# Changing a nanobody at its interface with a TusA-related sulfurtransferase

The nanobody covered a patch of helix, neighbouring strands and loops on its target, a TusA-related sulfurtransferase from Anaerobranca. All structures and binding outcomes described here were computed, not measured.

Target sequence: MKEHFFNCGTETSLDLKRLRKQLKEMEVNDRIVIRLEGADAQQSEGIVEELERQGFDFQPHGGHEREYYYTAIKTR

Starting nanobody: DVQLQASGGGSVQAGGSLRLSCVASQNVSSLNMVGWYRQVPGSQRERVALIIFGDINYAGSVEGRFTISRDNAKNSIYLQMNNLKPEDSAVYYCRAVRGKSYWGQGTQVTVSS

Residues are numbered sequentially along each chain, not by an antibody scheme. At the start, nanobody framework residues Tyr37 and Arg47 met Glu45 on the target helix. Phe53 in CDR2 lay against the target strands, Asn32 in CDR1 touched target Pro60, and CDR3 ran beside target Phe58. Each mutant was made from the running best and compared with it.

1. Phe53Val/Val97Leu/Gly99Ala made the modelled interaction much weaker. Phe53 had rested against a target patch including Pro60, Tyr68 and Tyr70, Val97 had touched target Phe58 and Pro60, and Gly99 had shared a backbone hydrogen bond with Phe58. The mutant could not be placed reliably, and the loss could not be assigned to any one change.

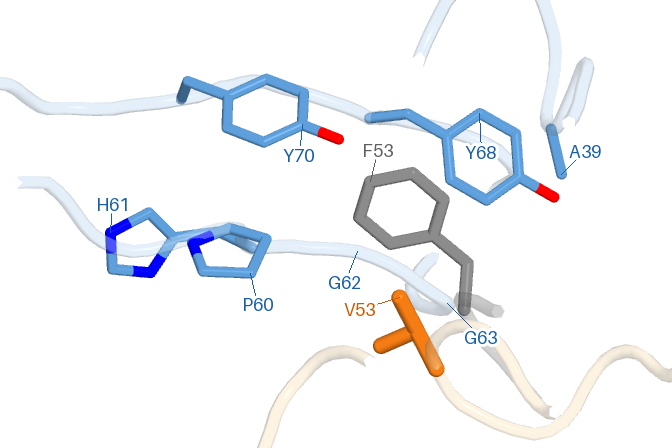
Phe53Val laid onto the earlier pose, with the old side chain gray, the new one orange and target residues, including Pro60, Tyr68 and Tyr70, blue. Dashes in these pictures mark polar contacts in a single prediction; the description keeps to bonds found in a majority of the models.

2. With Arg95Gly/Gly99Tyr/Ser101Ala, the modelled interaction became far weaker. Arg95 had only grazed the target helix, but Gly99 and Ser101 had formed hydrogen bonds with target Phe58 and Glu52, respectively. No dependable pose emerged. Alanine lacks serine's hydroxyl, and tyrosine may have crowded the backbone pairing.

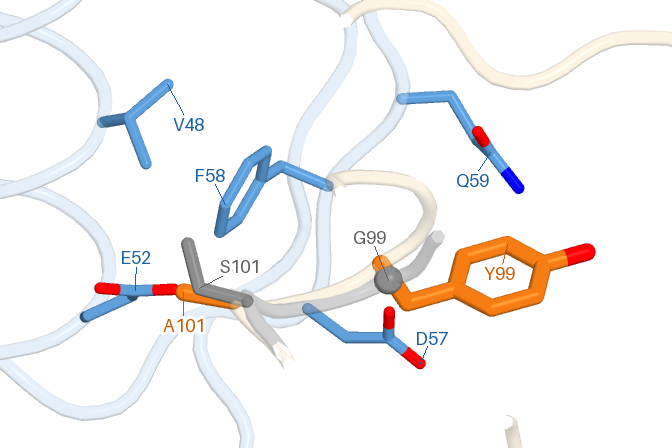
Gly99Tyr/Ser101Ala laid onto the earlier pose, beside target Glu52, Asp57 and Phe58.

3. Phe53Asn/Asn57Ser/Ser101His greatly weakened the modelled interaction. The original residues had met the target at the Pro60 patch, Ala41 and Glu52, respectively, whereas the mutant's placement was uncertain. Exchanging a broad hydrophobic ring for a small polar amide plausibly contributed.

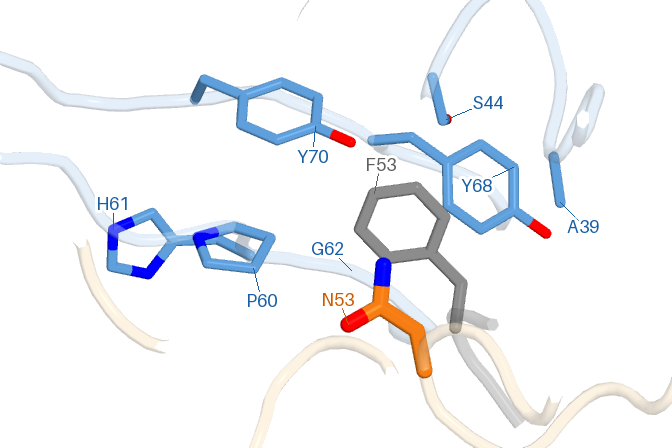
Phe53Asn laid onto the earlier pose, near target Pro60, Tyr68 and Tyr70.

4. Leu50Val alone made the modelled interaction weaker. Leucine had rested on Ala41 of the target helix, and the mutant had no well-defined pose. Valine is also hydrophobic, but it is shorter and may have failed to reach alanine's small side chain.

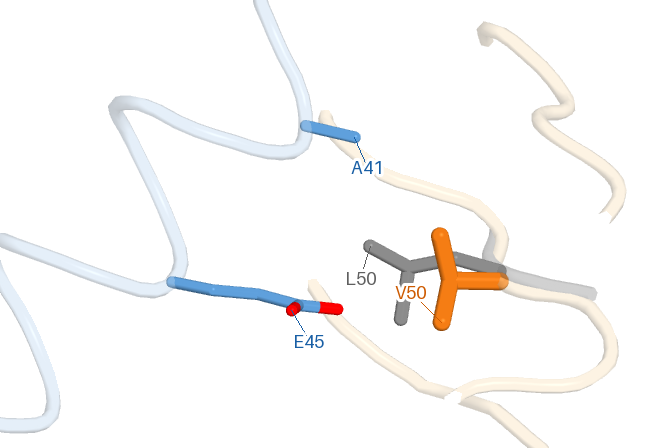
Leu50Val beside target Ala41 and Glu45.

5. The modelled interaction was much weaker with Gly99His/Ser101Arg. Both positions had supplied hydrogen bonds, to target Phe58 and Glu52. Arginine might in principle pair with that glutamate, but no reliable pose supported the idea. A complementary charge nearby was not enough in this combination.

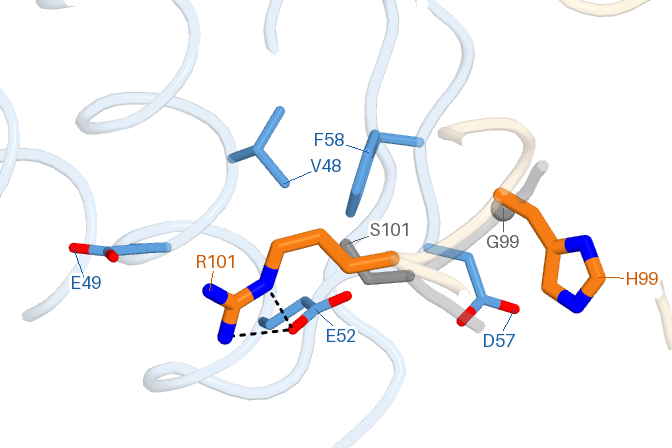
Gly99His/Ser101Arg near target Glu49, Glu52 and Phe58.

6. Phe53Leu/Lys100Arg gave a weaker modelled interaction. Lys100 had scarcely met target Glu52 and Phe58, and arginine preserved its charge. Loss of the extensively packed Phe53 ring therefore seemed the likelier cause, although the changes were not separated and the new contacts were uncertain.

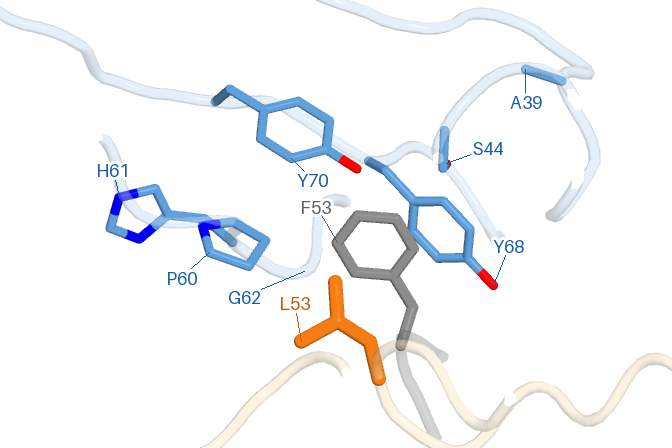
Phe53Leu among target Pro60, His61, Tyr68 and Tyr70.

7. Arg98Thr made the modelled interaction stronger. Arginine had only brushed target Phe58 and Gln59, whereas threonine formed a hydrogen bond with Gln59. A short polar side chain probably suited this close approach to the strand better than a long, flexible one. This mutant replaced the starting design as the running best.

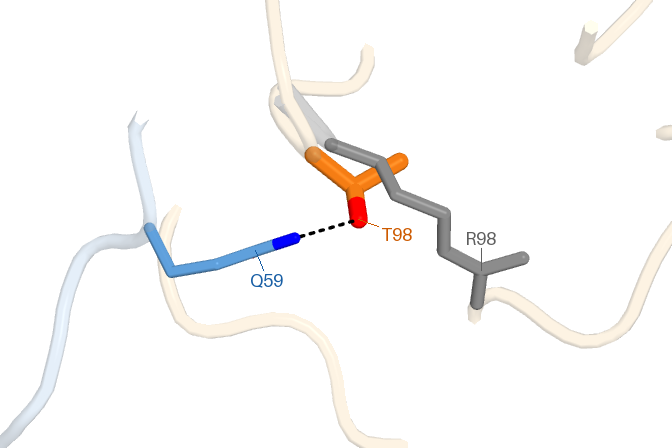
Arg98Thr beside target Gln59.

8. Ile52Lys/Phe53Tyr/Gly99Ala left the modelled interaction far weaker. Ile52 had lain loosely near target Ala39, Asp40 and Ala41, while Phe53 and Gly99 had engaged the strands. The mutant introduced a charge, a hydroxyl and a methyl group at once, and no trustworthy pose showed which was poorly accommodated.

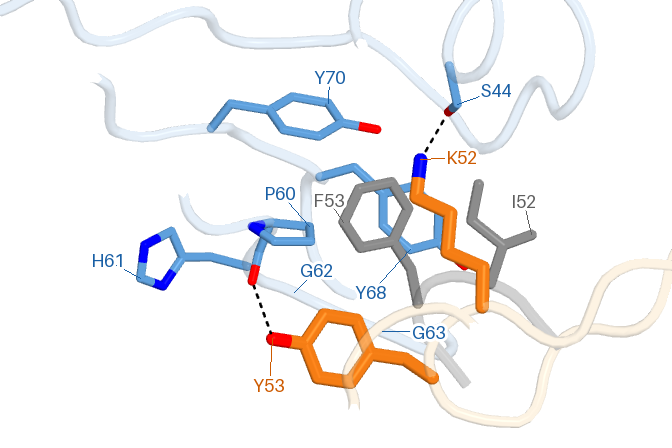
Ile52Lys/Phe53Tyr near target Ser44, Pro60, Tyr68 and Tyr70.

9. After Phe53Gly/Ser101Met, the modelled interaction was much weaker. Glycine removed the ring that had reached target Leu36, Pro60 and the tyrosines, and methionine offered no hydroxyl to target Glu52. Either loss could have mattered, and the complex could not be modelled with confidence.

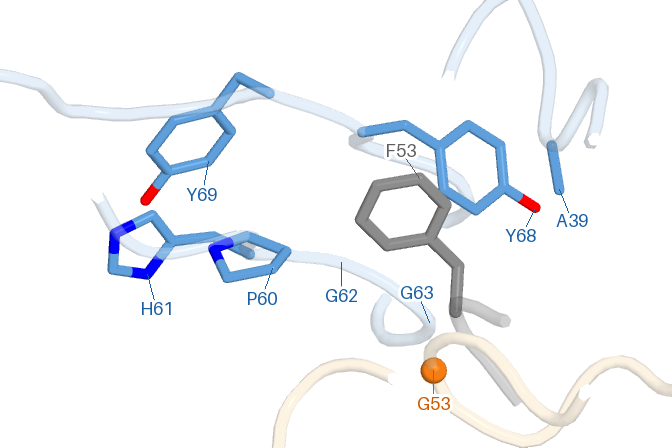
Phe53Gly laid onto the earlier pose, near target Pro60, His61 and Tyr68.

10. Ile52Glu/Asn57Asp/Gly99Pro sharply weakened the modelled interaction. The pose was unresolved, but chemistry suggested two difficulties. The new carboxylates would have lain around target Ala41, close to acidic Asp40. Proline, which restricts the backbone and lacks an amide hydrogen, may also have disrupted the pairing with target Phe58.

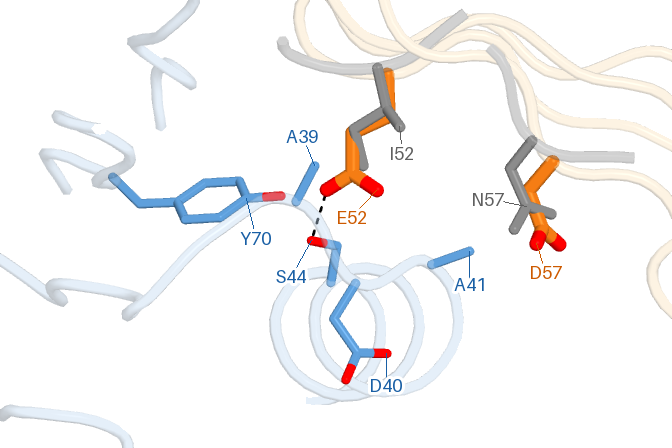
Ile52Glu/Asn57Asp beside target Ala39, Asp40 and Ala41.

11. Asn32Trp produced a much weaker modelled interaction. Asparagine had both touched target Pro60 and hydrogen-bonded to its backbone. No convincing pose remained, suggesting that the bulky indole could not reproduce the close polar fit of the small amide.

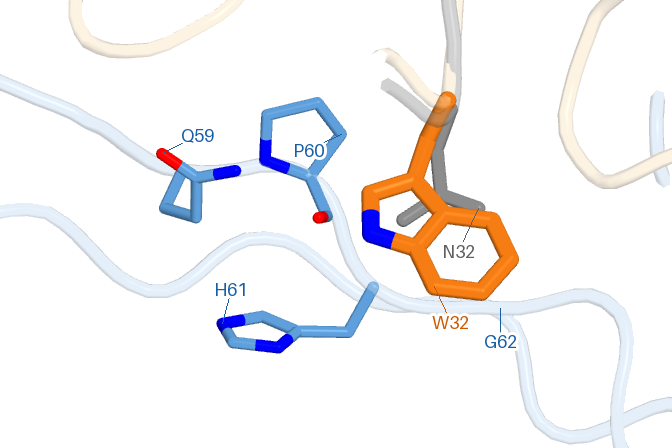
Asn32Trp beside target Gln59, Pro60 and His61.

12. With Phe53Tyr/Asp55Tyr/Gly99Asp, the modelled interaction became weaker. The nanobody adopted a different pose. Tyr53 hydrogen-bonded to the backbone of target His61 but lacked phenylalanine's packing against Leu36, Ala39, Gly62 and Tyr70. Nanobody position 55 exchanged target Ala39 for Gln42, and Asp99 had no steady partner. The new contacts apparently did not repay those lost.

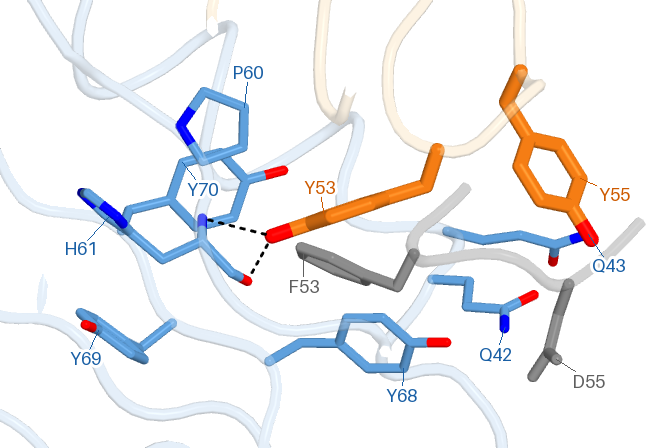
Phe53Tyr/Asp55Tyr with target Gln42, Pro60, His61 and Tyr68.

13. Leu50Phe made the modelled interaction far weaker. Leucine had contacted target Ala41, but the phenylalanine mutant could not be positioned reliably. Together with the valine result, this suggested a narrow size preference, with valine too short and a rigid ring too bulky.

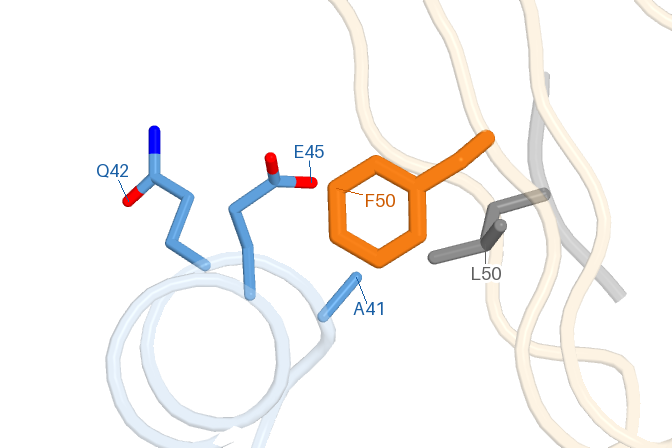
Leu50Phe beside target Ala41, Gln42 and Glu45.

14. The modelled interaction grew stronger with Met33Phe/Asp55Ser. Methionine had touched target Glu45 and Val48, whereas phenylalanine lay against Ser44 and Val48. Ser55 largely withdrew from target Ala39. Elsewhere, nanobody Leu50 gained contact with target Glu45, and nanobody Ile52 with target Ala41 and Ser44. Closer packing along the helix may explain the gain, although neither change was tested alone. Both entered the running best.

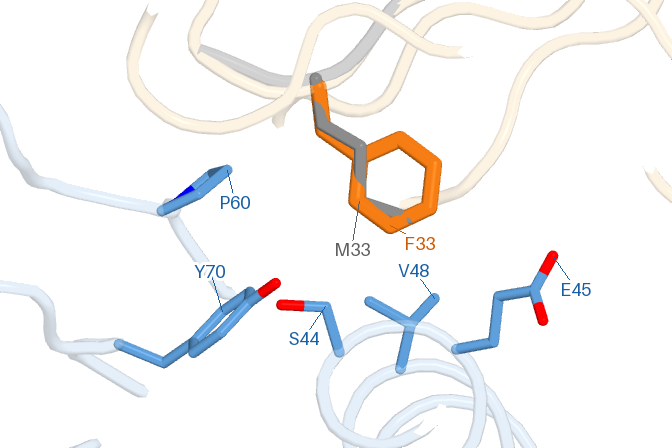
Met33Phe near target Ser44, Glu45 and Val48.

15. Phe33Trp/Ile52Leu/Thr98Gly weakened the modelled interaction greatly. Tryptophan kept phenylalanine's partners and also reached target Glu45, Pro60 and Tyr70. However, Leu52 lacked isoleucine's contact with target Ser44, and Gly98 lost the hydrogen bond to target Gln59. Nanobody Leu50 and Val97 also lost their packing against target Glu45 and Pro60, respectively. Wider contact at one position thus came with losses across the interface.

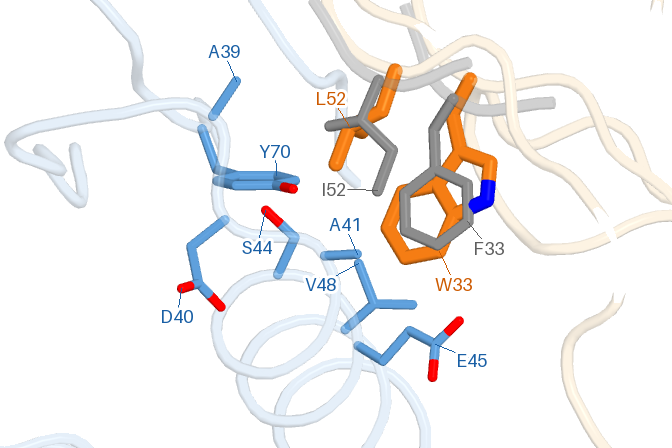
Phe33Trp/Ile52Leu with target Ala41, Ser44, Val48 and Tyr70.

16. Gly99Ser by itself gave a much weaker modelled interaction. The backbone hydrogen bond to target Phe58 disappeared, as did the bond between nanobody Thr98 and target Gln59, while nanobody Val97 traded target Pro60 for Val48. Even a small side chain seemed to unsettle CDR3. A need for glycine's compactness or backbone freedom would fit every mutant at this position.

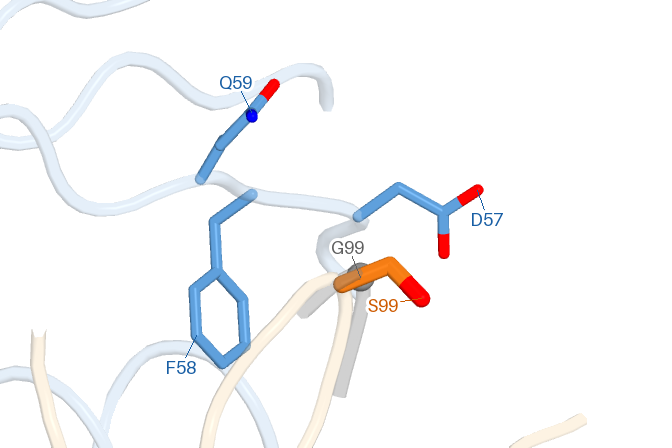
Gly99Ser beside target Asp57, Phe58 and Gln59.

17. Ile52Leu/Ser55Asp/Asn57Thr strengthened the modelled interaction. Leu52 touched target Ala39 as well as Ala41 and Ser44, and the restored Asp55 met target Ala39 and formed a salt bridge with Arg66. Thr57 only skimmed target Ala41, but nanobody Leu50 shifted onto that alanine from Glu45, and Phe53 reached target Leu36. Charge pairing and repacking may both have helped, and all three changes were carried forward. Ile52Leu had also appeared in mutant 15, a reminder that a combination's outcome does not grade each of its parts.

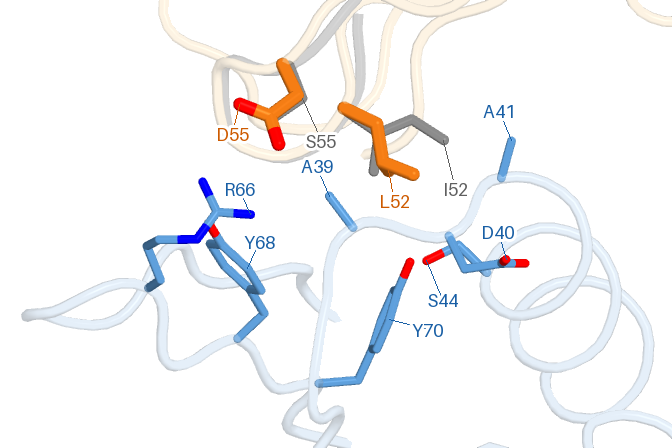
Ile52Leu/Ser55Asp near target Ala39, Ala41, Ser44 and Arg66.

18. With Thr98Ile, the modelled interaction was weaker. Isoleucine made only glancing contact with target Phe58 and Gln59, and the hydrogen bond to Gln59 was gone. Because isoleucine branches like threonine but has no hydroxyl, the comparison pointed to polarity as the useful feature. Arginine and glycine had also failed to make this bond.

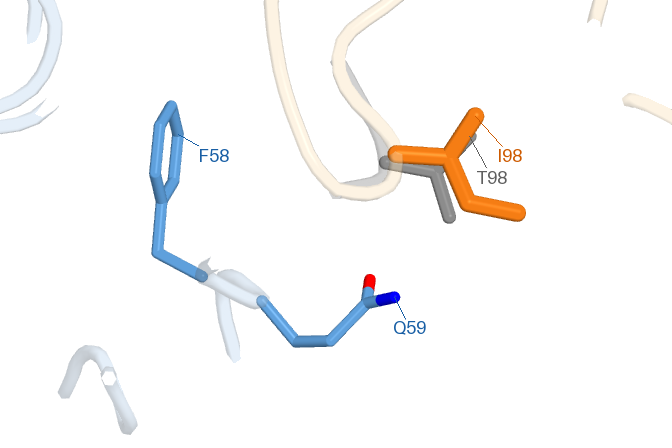
Thr98Ile beside target Phe58 and Gln59.

19. Phe53Tyr on its own weakened the modelled interaction. Tyrosine retained most of the ring's contacts and added a hydrogen bond to target Tyr70, but no longer reached target Leu36. The hydroxyl may have been costly to bury or kept the ring from seating fully, outweighing the extra bond.

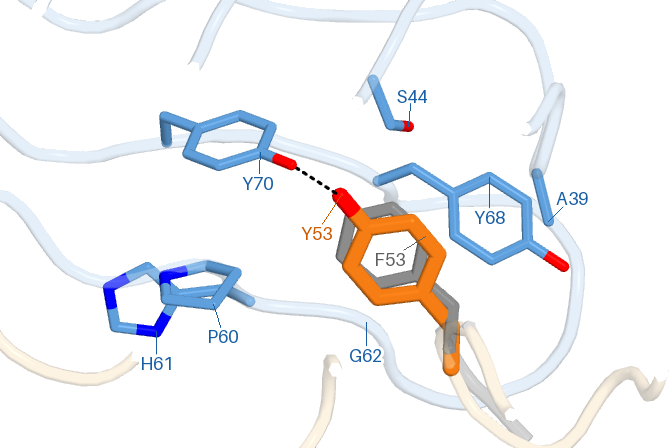
Phe53Tyr among target Ala39, Pro60, Tyr68 and Tyr70.

Mutant 17 was the best design overall. It differed from the start by Met33Phe/Ile52Leu/Asn57Thr/Arg98Thr, with position 55 back at aspartate. Its interface was predicted with confidence, and its modelled interaction was much stronger than that of the starting nanobody.

Final nanobody: DVQLQASGGGSVQAGGSLRLSCVASQNVSSLNFVGWYRQVPGSQRERVALILFGDITYAGSVEGRFTISRDNAKNSIYLQMNNLKPEDSAVYYCRAVTGKSYWGQGTQVTVSS

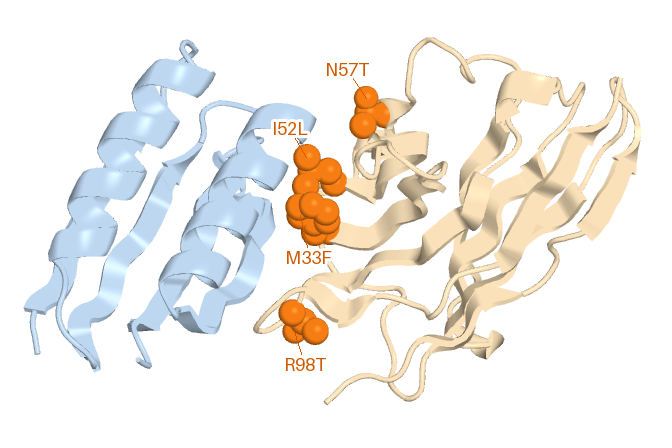
The whole final complex, with the target pale blue, the nanobody pale orange and side chains that differ from the start shown as orange spheres.

Along the target strands, the predictions favoured a nanobody with phenylalanine at 53 against the patch around Leu36, Pro60, Tyr68 and Tyr70, and glycine at 99 for backbone pairing with Phe58. They also favoured small polar residues nearby, Asn32 for the backbone of target Pro60 and Thr98 for target Gln59. Nanobody Val97 supplied hydrophobic packing there, while Ser101 hydrogen-bonded to Glu52 on the target helix, though neither was changed alone.

Over the helix and nearby loops, the predictions favoured leucine at 50 against target Ala41. Hydrophobic Phe33 and Leu52, and acidic Asp55 facing target Arg66, had support only in combinations. Nanobody Tyr37 and Arg47, never varied, provided a hydrogen bond and a salt bridge to target Glu45. The models argued against any side chain at 99, a smaller or more polar residue at 53, tryptophan at 32, valine or phenylalanine at 50, and loss of the hydroxyl at 98.